# Substitutions in a minibinder against RsmD

The target is 16S rRNA (guanine(966)-N(2))-methyltransferase RsmD.

Target sequence: MSRIIAGTAGGTSLTSVPGTGTRPTTDRVKEALFSRLESYDVLSGARVLDLFAGSGALGVESASRGAVSVDLVELADKAAGTCKQNAKLINDAAGRSVVNVHRAKADTYLLRVPADVTWDVVFLDPPYDLDEEDLNSVLRALPRHLAEGAVVVLERSTRSPEPVWPAGMERFSERKYGETTLWFAEPAQADGAEADDHDAGDAQAEGAS

Starting binder: MIEVKELNQFSDEVYRLVDYLERKNGKMRFFYDPDTGLFYVSPTGDPNNTYDMEDESDFLEILQFAARQMR

Backbone model:
Amino acid sequence: MSRIIAGTAGGTSLTSVPGTGTRPTTDRVKEALFSRLESYDVLSGARVLDLFAGSGALGVESASRGAVSVDLVELADKAAGTCKQNAKLINDAAGRSVVNVHRAKADTYLLRVPADVTWDVVFLDPPYDLDEEDLNSVLRALPRHLAEGAVVVLERSTRSPEPVWPAGMERFSERKYGETTLWFAEPAQADGAEADDHDAGDAQAEGAS
Amino acid sequence: MIEVKELNQFSDEVYRLVDYLERKNGKMRFFYDPDTGLFYVSPTGDPNNTYDMEDESDFLEILQFAARQMR
């Protein structure tokens, strides 16, 4: 059984996806993830996307912690139905559609979304058996939809290789929790640190890898 | 907990980034607990409303991310 951990809806029980085919993030991994996201200060006021939403747990947690819109993308009928049930918990409390559910394949969804739509936080928790090229195809469609300062979180088994990050994105952190690796990536951009010339002893590129 | 800026045991980059961020975001504050060795950030400045970090490298990563957001 899963629940919202913190925020305005903390303690609310979530509906689980019936059967198999969806891997639940443990409460410990979810708490570690959201503690990190709050340390980055990226959730308050955020537009959030979850491309393999499962039960929608990450998206509804985001809404509980201050995200203002959440898009849950899920292909499987049972999981999308569960997403709608869990979205309703947040939407009823807010009196508006904070959390929206889209029954679609992740890559198809990204191809169909208008080019000017961007998100501040993007979750990818693909099914265990999604092959690396299909994952990389989804990642290649993301950079145009990332707001300045966005964070992309990819959850994988520790047995899976690091994905091939497309042009327009770069990884800035890797965290391991048991058999789960969380990869954190951001838009590739020139910021104040990159705007510095080749300052000796300031090897920004080495720290970013 | 002690505010990180009141200590002198961390890298110069840590102090430079903490100073920069506290000036740019007047509410954000950073703390260290010498008993546990853990770092904490408070986006609001309230020492009772903090998010924990595990070590100096995690802390530096958070500082570097925040600095990139502010240019």

All structures and outcomes here are computed predictions, and none has been measured in a laboratory.

## 1. F65V+Q69I

With F65V+Q69I, predicted binding holds about steady against the baseline, the best design so far (initially the starting binder). In binder helix 2, V65 keeps target Y40 and F172 but loses V42 and V151. I69 leaves target G149 for Y40, V42 and V151 as the pose shifts, perhaps replacing the lost hydrophobic cover. Neither substitution is kept.

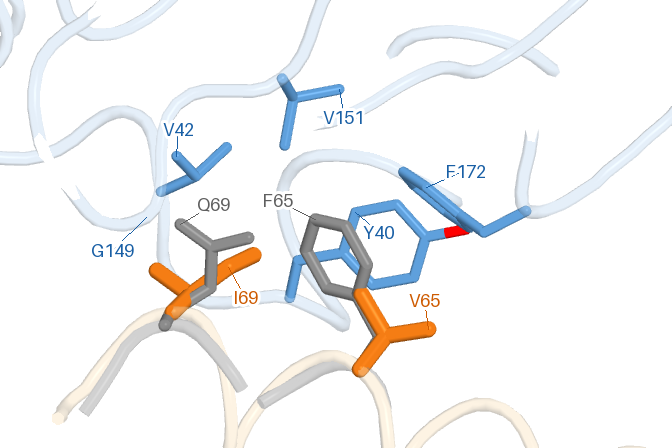
F65V+Q69I near target Y40, V42, V151 and F172 (blue), with old side chains gray, new ones orange and the old binder overlaid on the new pose. Throughout, dashed lines are the polar contacts of just the one model drawn; the text counts only contacts that most of the models share.

## 2. Y51S+F65V

Given Y51S+F65V, the model expects diminished binding. In the baseline, binder Y51 on strand 3 lies against target E38, and binder F65 covers the hydrophobic patch around target Y40. The variant cannot be placed reliably, plausibly because both rings are gone, and is dropped.

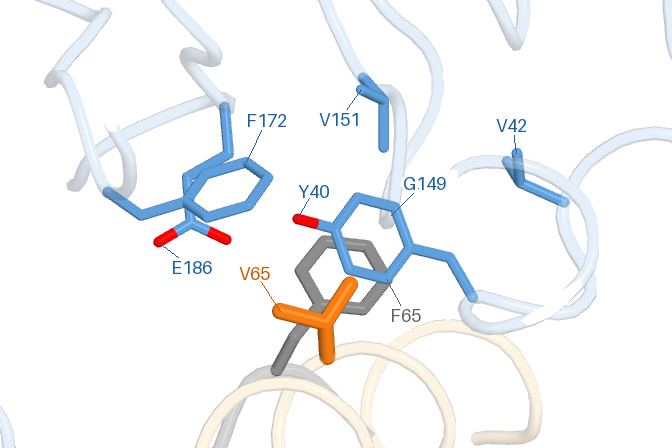
F65V near target Y40, V42, V151 and F172.

## 3. D58S+E61I

With D58S+E61I present, the binder's hold is predicted to loosen. Both original helix 2 carboxylates form salt bridges with target R36 and R175, and E61 also hydrogen-bonds to target Y40 and S173. No dependable pose emerges, but lost charge pairing is a likely cause. The baseline stands.

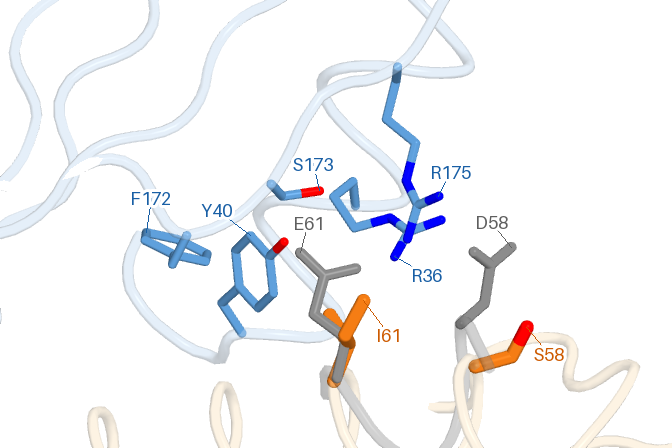
D58S+E61I overlaid on the earlier pose, near target R36, S173 and R175.

## 4. F65W+Q69R

The modelled complex bearing F65W+Q69R is likely looser than the baseline's. Both side chains grow, at sites where F65 meets the target's hydrophobic patch and Q69 touches target G149. Crowding is possible, although the new placement is too uncertain to show it. The pair is discarded.

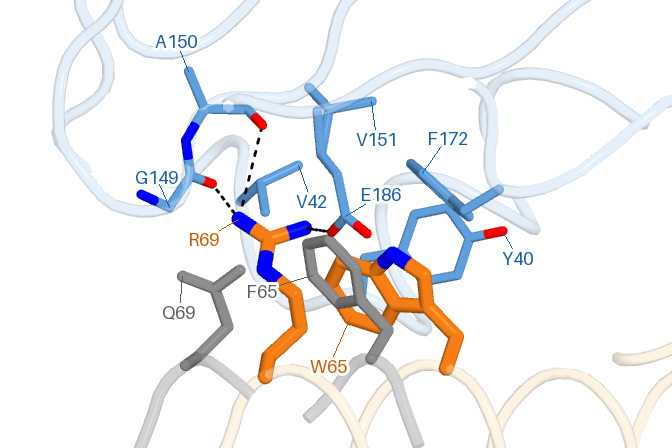
F65W+Q69R near target Y40, G149, F172 and E186.

## 5. I62Y+F65W

With I62Y+F65W, predicted binding stays roughly level. In helix 2, I62 touches target R36, S39 and Y40; Y62 gives up R36 but hydrogen-bonds to the S39 backbone. W65 retains only target Y40 and F172, and the shifted pose costs binder E61 its salt bridge to target R36. Gains and losses may cancel, and the baseline is retained.

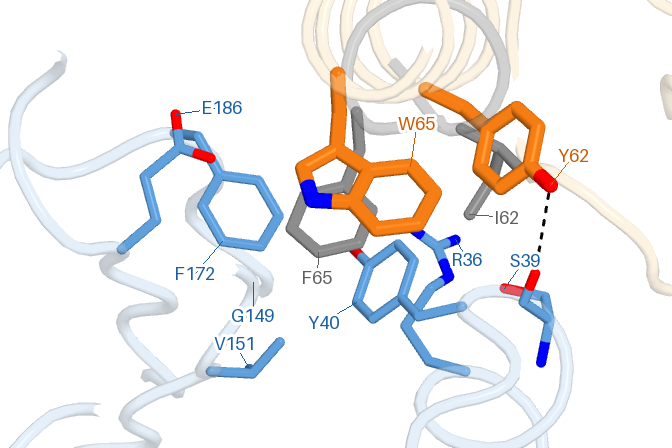
I62Y+F65W near target R36, S39, Y40 and F172.

## 6. F65W+M70A

Given F65W+M70A, weaker binding is expected. Binder M70 sits in a loop without lasting target contact, so suspicion falls on replacing F65 at the hydrophobic patch. The variant has no trustworthy pose to confirm this and is set aside.

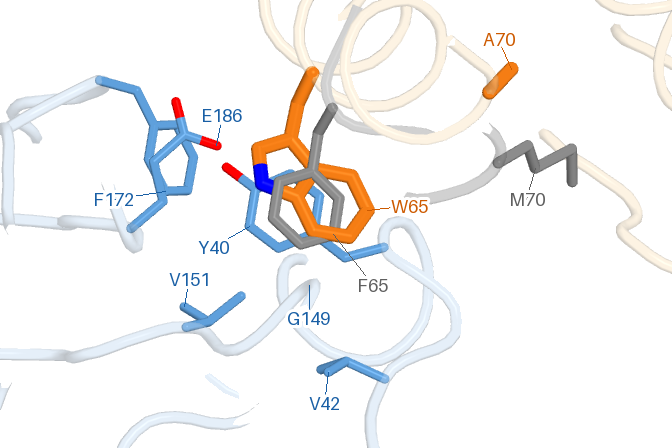
F65W+M70A with target Y40, V42, V151 and F172.

## 7. I62V+R68A

Once I62V+R68A is present, the modelled hold slackens. Valine shortens the side chain facing target R36, S39 and Y40, while alanine cannot form the salt bridge from helix 2 residue R68 to target E186. Either loss could matter, and the new pose is unresolved. Both original residues stay.

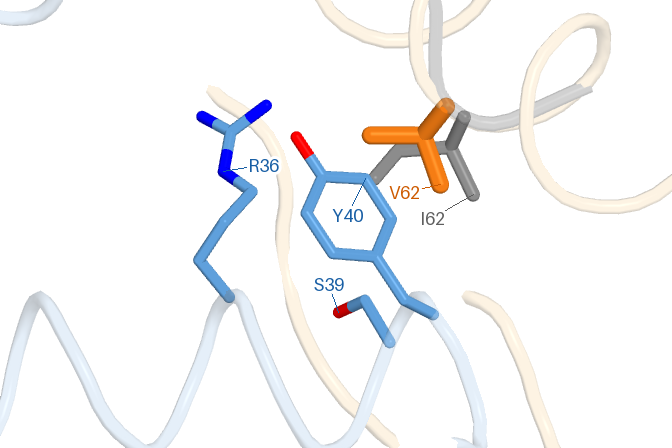
I62V overlaid on the earlier pose, near target R36, S39 and Y40.

## 8. E22M+F65W

The complex bearing E22M+F65W is predicted to be looser, and the pair is rejected. E22 in binder helix 1 makes no persistent target contact, and the variant cannot be positioned with confidence. Together with trials 4 and 6, this suggests that tryptophan suits the patch poorly while I62 is present, although F65W is never tested alone.

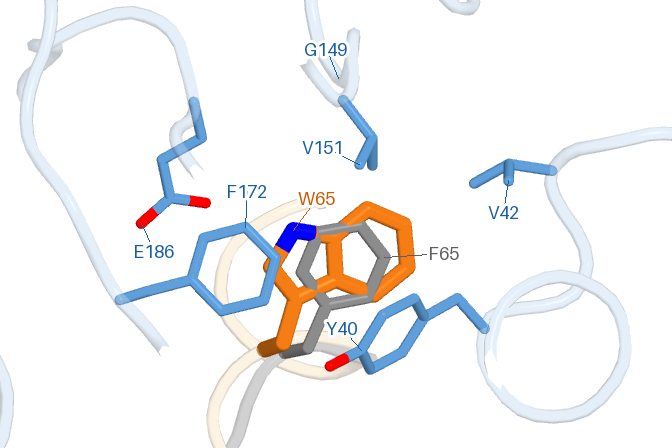
F65W overlaid on the earlier pose, near target Y40, V151 and F172.

## 9. T44D+D52P

With T44D+D52P, predicted binding improves, and this variant becomes the baseline. On strand 3, D52 only grazes target S35 and S39, whereas the P52 backbone hydrogen-bonds to S35. Loop position 44 has no stable contact before or after. The pose shifts, bringing binder N25 and M28 against target D41. Proline may restrain the backbone favorably, but the two effects cannot be separated.

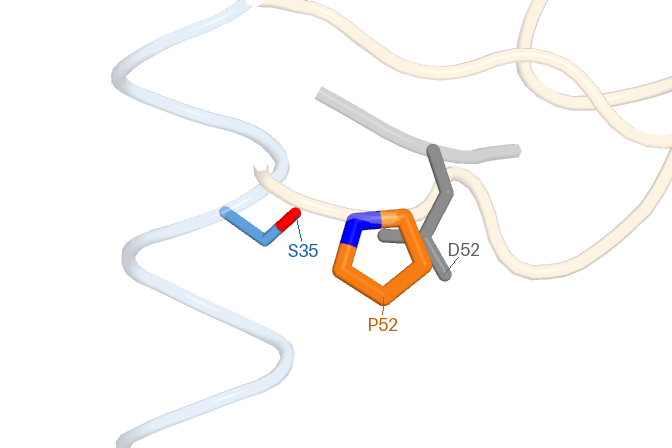
D52P beside target S35.

## 10. I62Y+Q69R

Given I62Y+Q69R, the model expects greatly improved binding. Y62 preserves isoleucine's packing against target S39 and Y40 and adds a hydrogen bond to the S39 backbone. Where Q69 merely brushes target G149 and E186, R69 hydrogen-bonds to the G149 and A150 backbones and forms a salt bridge with E186. In the shifted pose, binder P43 and Y51 reach target S39 and binder M53 reaches target R36, while binder N25 and M28 release target D41.

Long side chains with hydrogen-bonding tips appear to suit these sites, and F65W may have masked their value earlier. Both substitutions are carried forward.

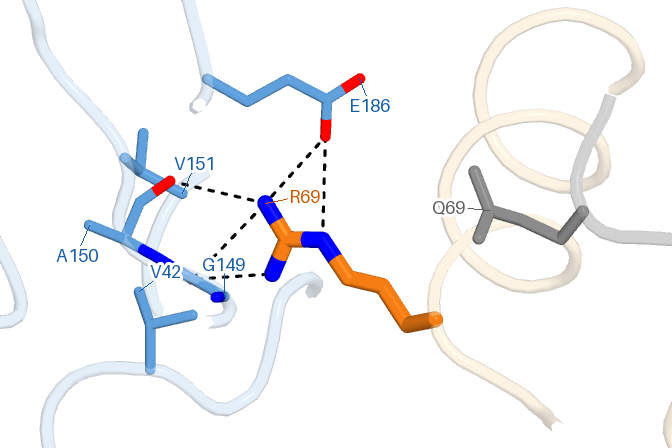
Q69R near target G149, A150 and E186, with the old binder overlaid on the new pose.

## 11. P43L+R71K

With P43L+R71K present, the predicted hold tightens greatly. In a binder loop, P43 touches only target S39, while L43 also reaches D41. At the binder's C-terminus, K71 lacks the salt bridge that R71 makes with target E148. Leucine's broader packing is the more plausible explanation, although it is not isolated. Both enter the baseline.

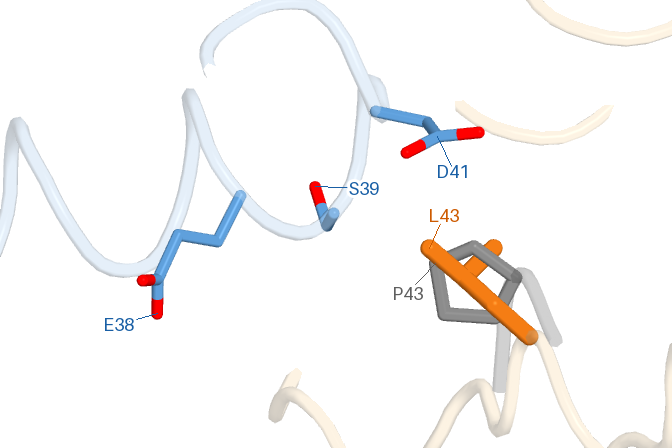
P43L near target E38, S39 and D41.

## 12. L43E+F65I

The modelled complex bearing L43E+F65I is likely far looser. Glutamate brings a negative charge to where leucine rests on acidic target D41, and isoleucine removes the ring lying against target Y40 and F172. Repulsion and poorer packing are reasonable inferences, but no reliable pose is available. The baseline stands.

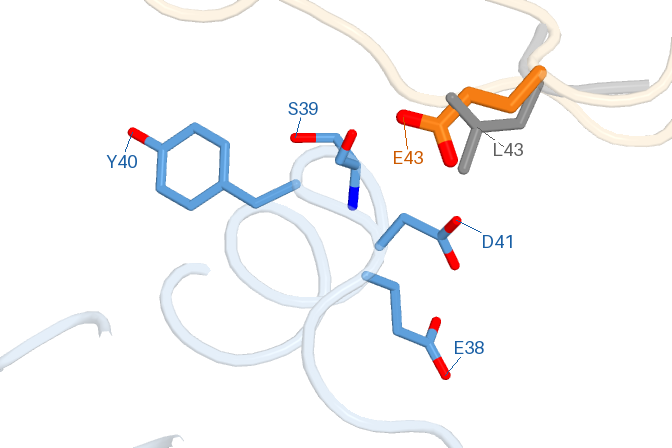
L43E overlaid on the earlier pose, near target E38, S39 and D41.

## 13. L38K+M53Y

With L38K+M53Y, computed binding is essentially unchanged. Binder position 38 on strand 2 makes no sustained contact either way. On strand 3, Y53 keeps methionine's contact with target R36 and adds packing and a hydrogen bond at S39, while binder E54 loses its salt bridge to target R175. Neither substitution is adopted.

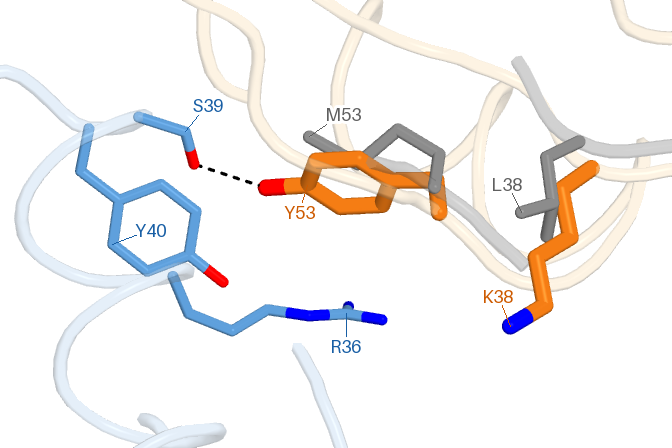
L38K+M53Y with target R36, S39 and Y40.

## 14. L43H+Y51Q

Given L43H+Y51Q, sharply diminished binding is expected. H43 still touches target D41 but exchanges packing on S39 for a hydrogen bond to its backbone. Q51 keeps target E38 and S39 but loses S35, and binder M53 and E54 lose their respective links to target R36 and R175. These polar replacements seem to make up poorly for the lost packing and are dropped.

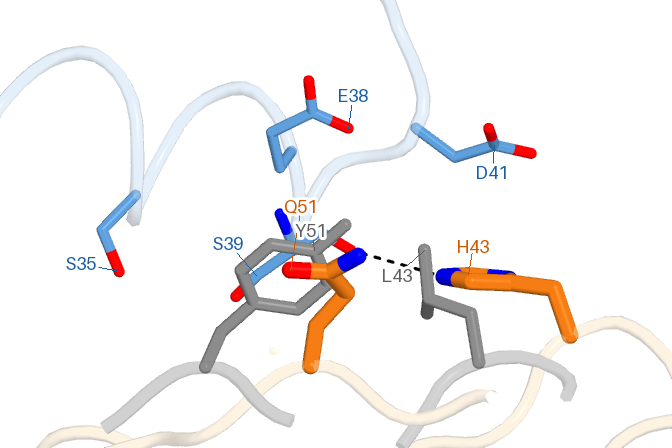
L43H+Y51Q near target S35, E38, S39 and D41.

## 15. D12E+M53Y

With D12E+M53Y present, the predicted hold stays about the same. Position 12 in binder helix 1 has no consistent target contact with either residue. Y53 again keeps target R36 and adds a hydrogen bond to S39, which apparently offers little even with the other contacts intact. The baseline is unchanged.

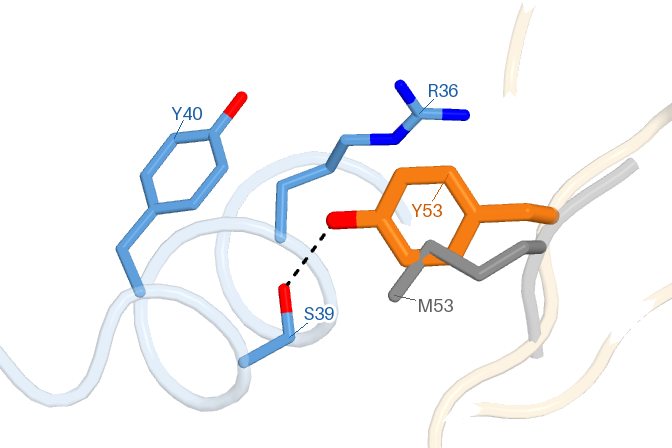
M53Y near target R36, S39 and Y40.

## 16. Y51M+Y62R

The complex bearing Y51M+Y62R is predicted to be much looser. As the pose shifts, M51 touches target E31 and S35, abandoning E38 and S39. R62 hydrogen-bonds to target S35 and S39 but places its positive charge near R36, and binder D58 loses its salt bridge to target R175. Repulsion and displaced packing may both contribute. Both tyrosines stay.

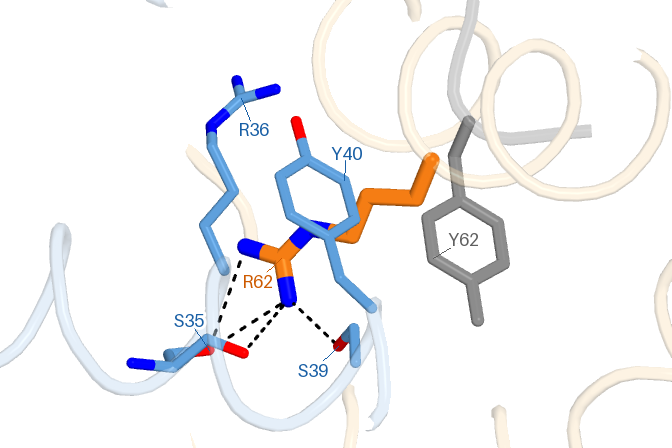
Y62R near target S35, R36, S39 and Y40.

## 17. P52D+F65Y

With P52D+F65Y, predicted binding deteriorates. Binder position 52 only skims the target before and after, and Y65 meets target Y40 and F172 as F65 does, so the local contacts explain little. Binder R69, however, loses its bonds to target A150 and E186, suggesting an indirect cost from either substitution. The pair is not kept.

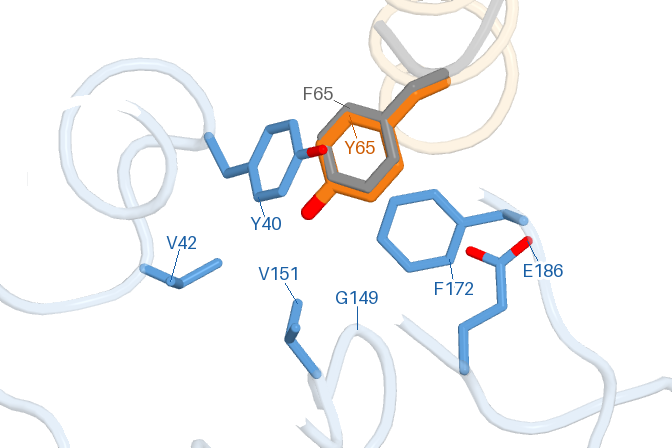
F65Y near target Y40, G149, F172 and E186.

## Best design and what the target favors

The highest-ranked design carries P43L+T44D+D52P+I62Y+Q69R+R71K and is predicted to bind far better than the starting binder.

Final binder: MIEVKELNQFSDEVYRLVDYLERKNGKMRFFYDPDTGLFYVSLDGDPNNTYPMEDESDFLEYLQFAARRMK

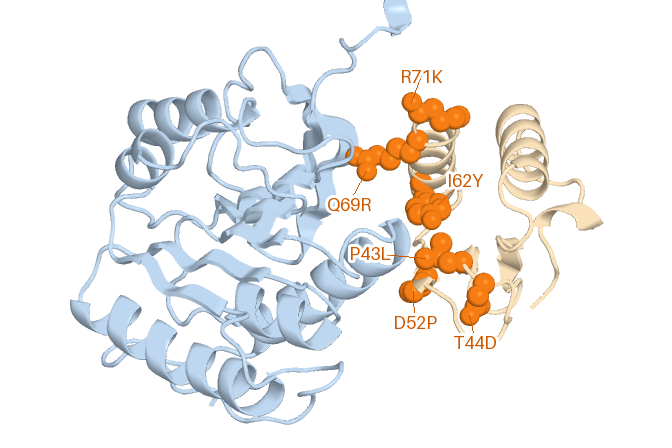
The final complex, with the target pale blue, the binder pale orange and side chains that differ from the start as orange spheres.

On binder helix 2, the predictions favor an aromatic center between charged flanks. Y62 packs against target S39 and Y40 and bonds to the S39 backbone, while F65 covers target Y40 and F172. On the acidic flank, D58 pairs with target R36 and R175, and E61 hydrogen-bonds to target S173. On the basic flank, R68 and R69 pair with target E186, and R69 also reaches the target backbone at G149 and A150.

Outside that helix, they favor nonpolar or aromatic packing: L43 on target S39 and D41, Y51 on target S35, E38 and S39, and methionine or tyrosine at 53 on target R36. Binder E54 adds a salt bridge to target R175, and P52 may help indirectly.

The predictions disfavor removing the helix 2 acids together, placing glutamate near target D41 or arginine near target R36, and exchanging binder L43 or Y51 for the polar residues tried. No variant replacing F65 surpasses its baseline. Because every trial pairs two substitutions, these single-position preferences remain inferences.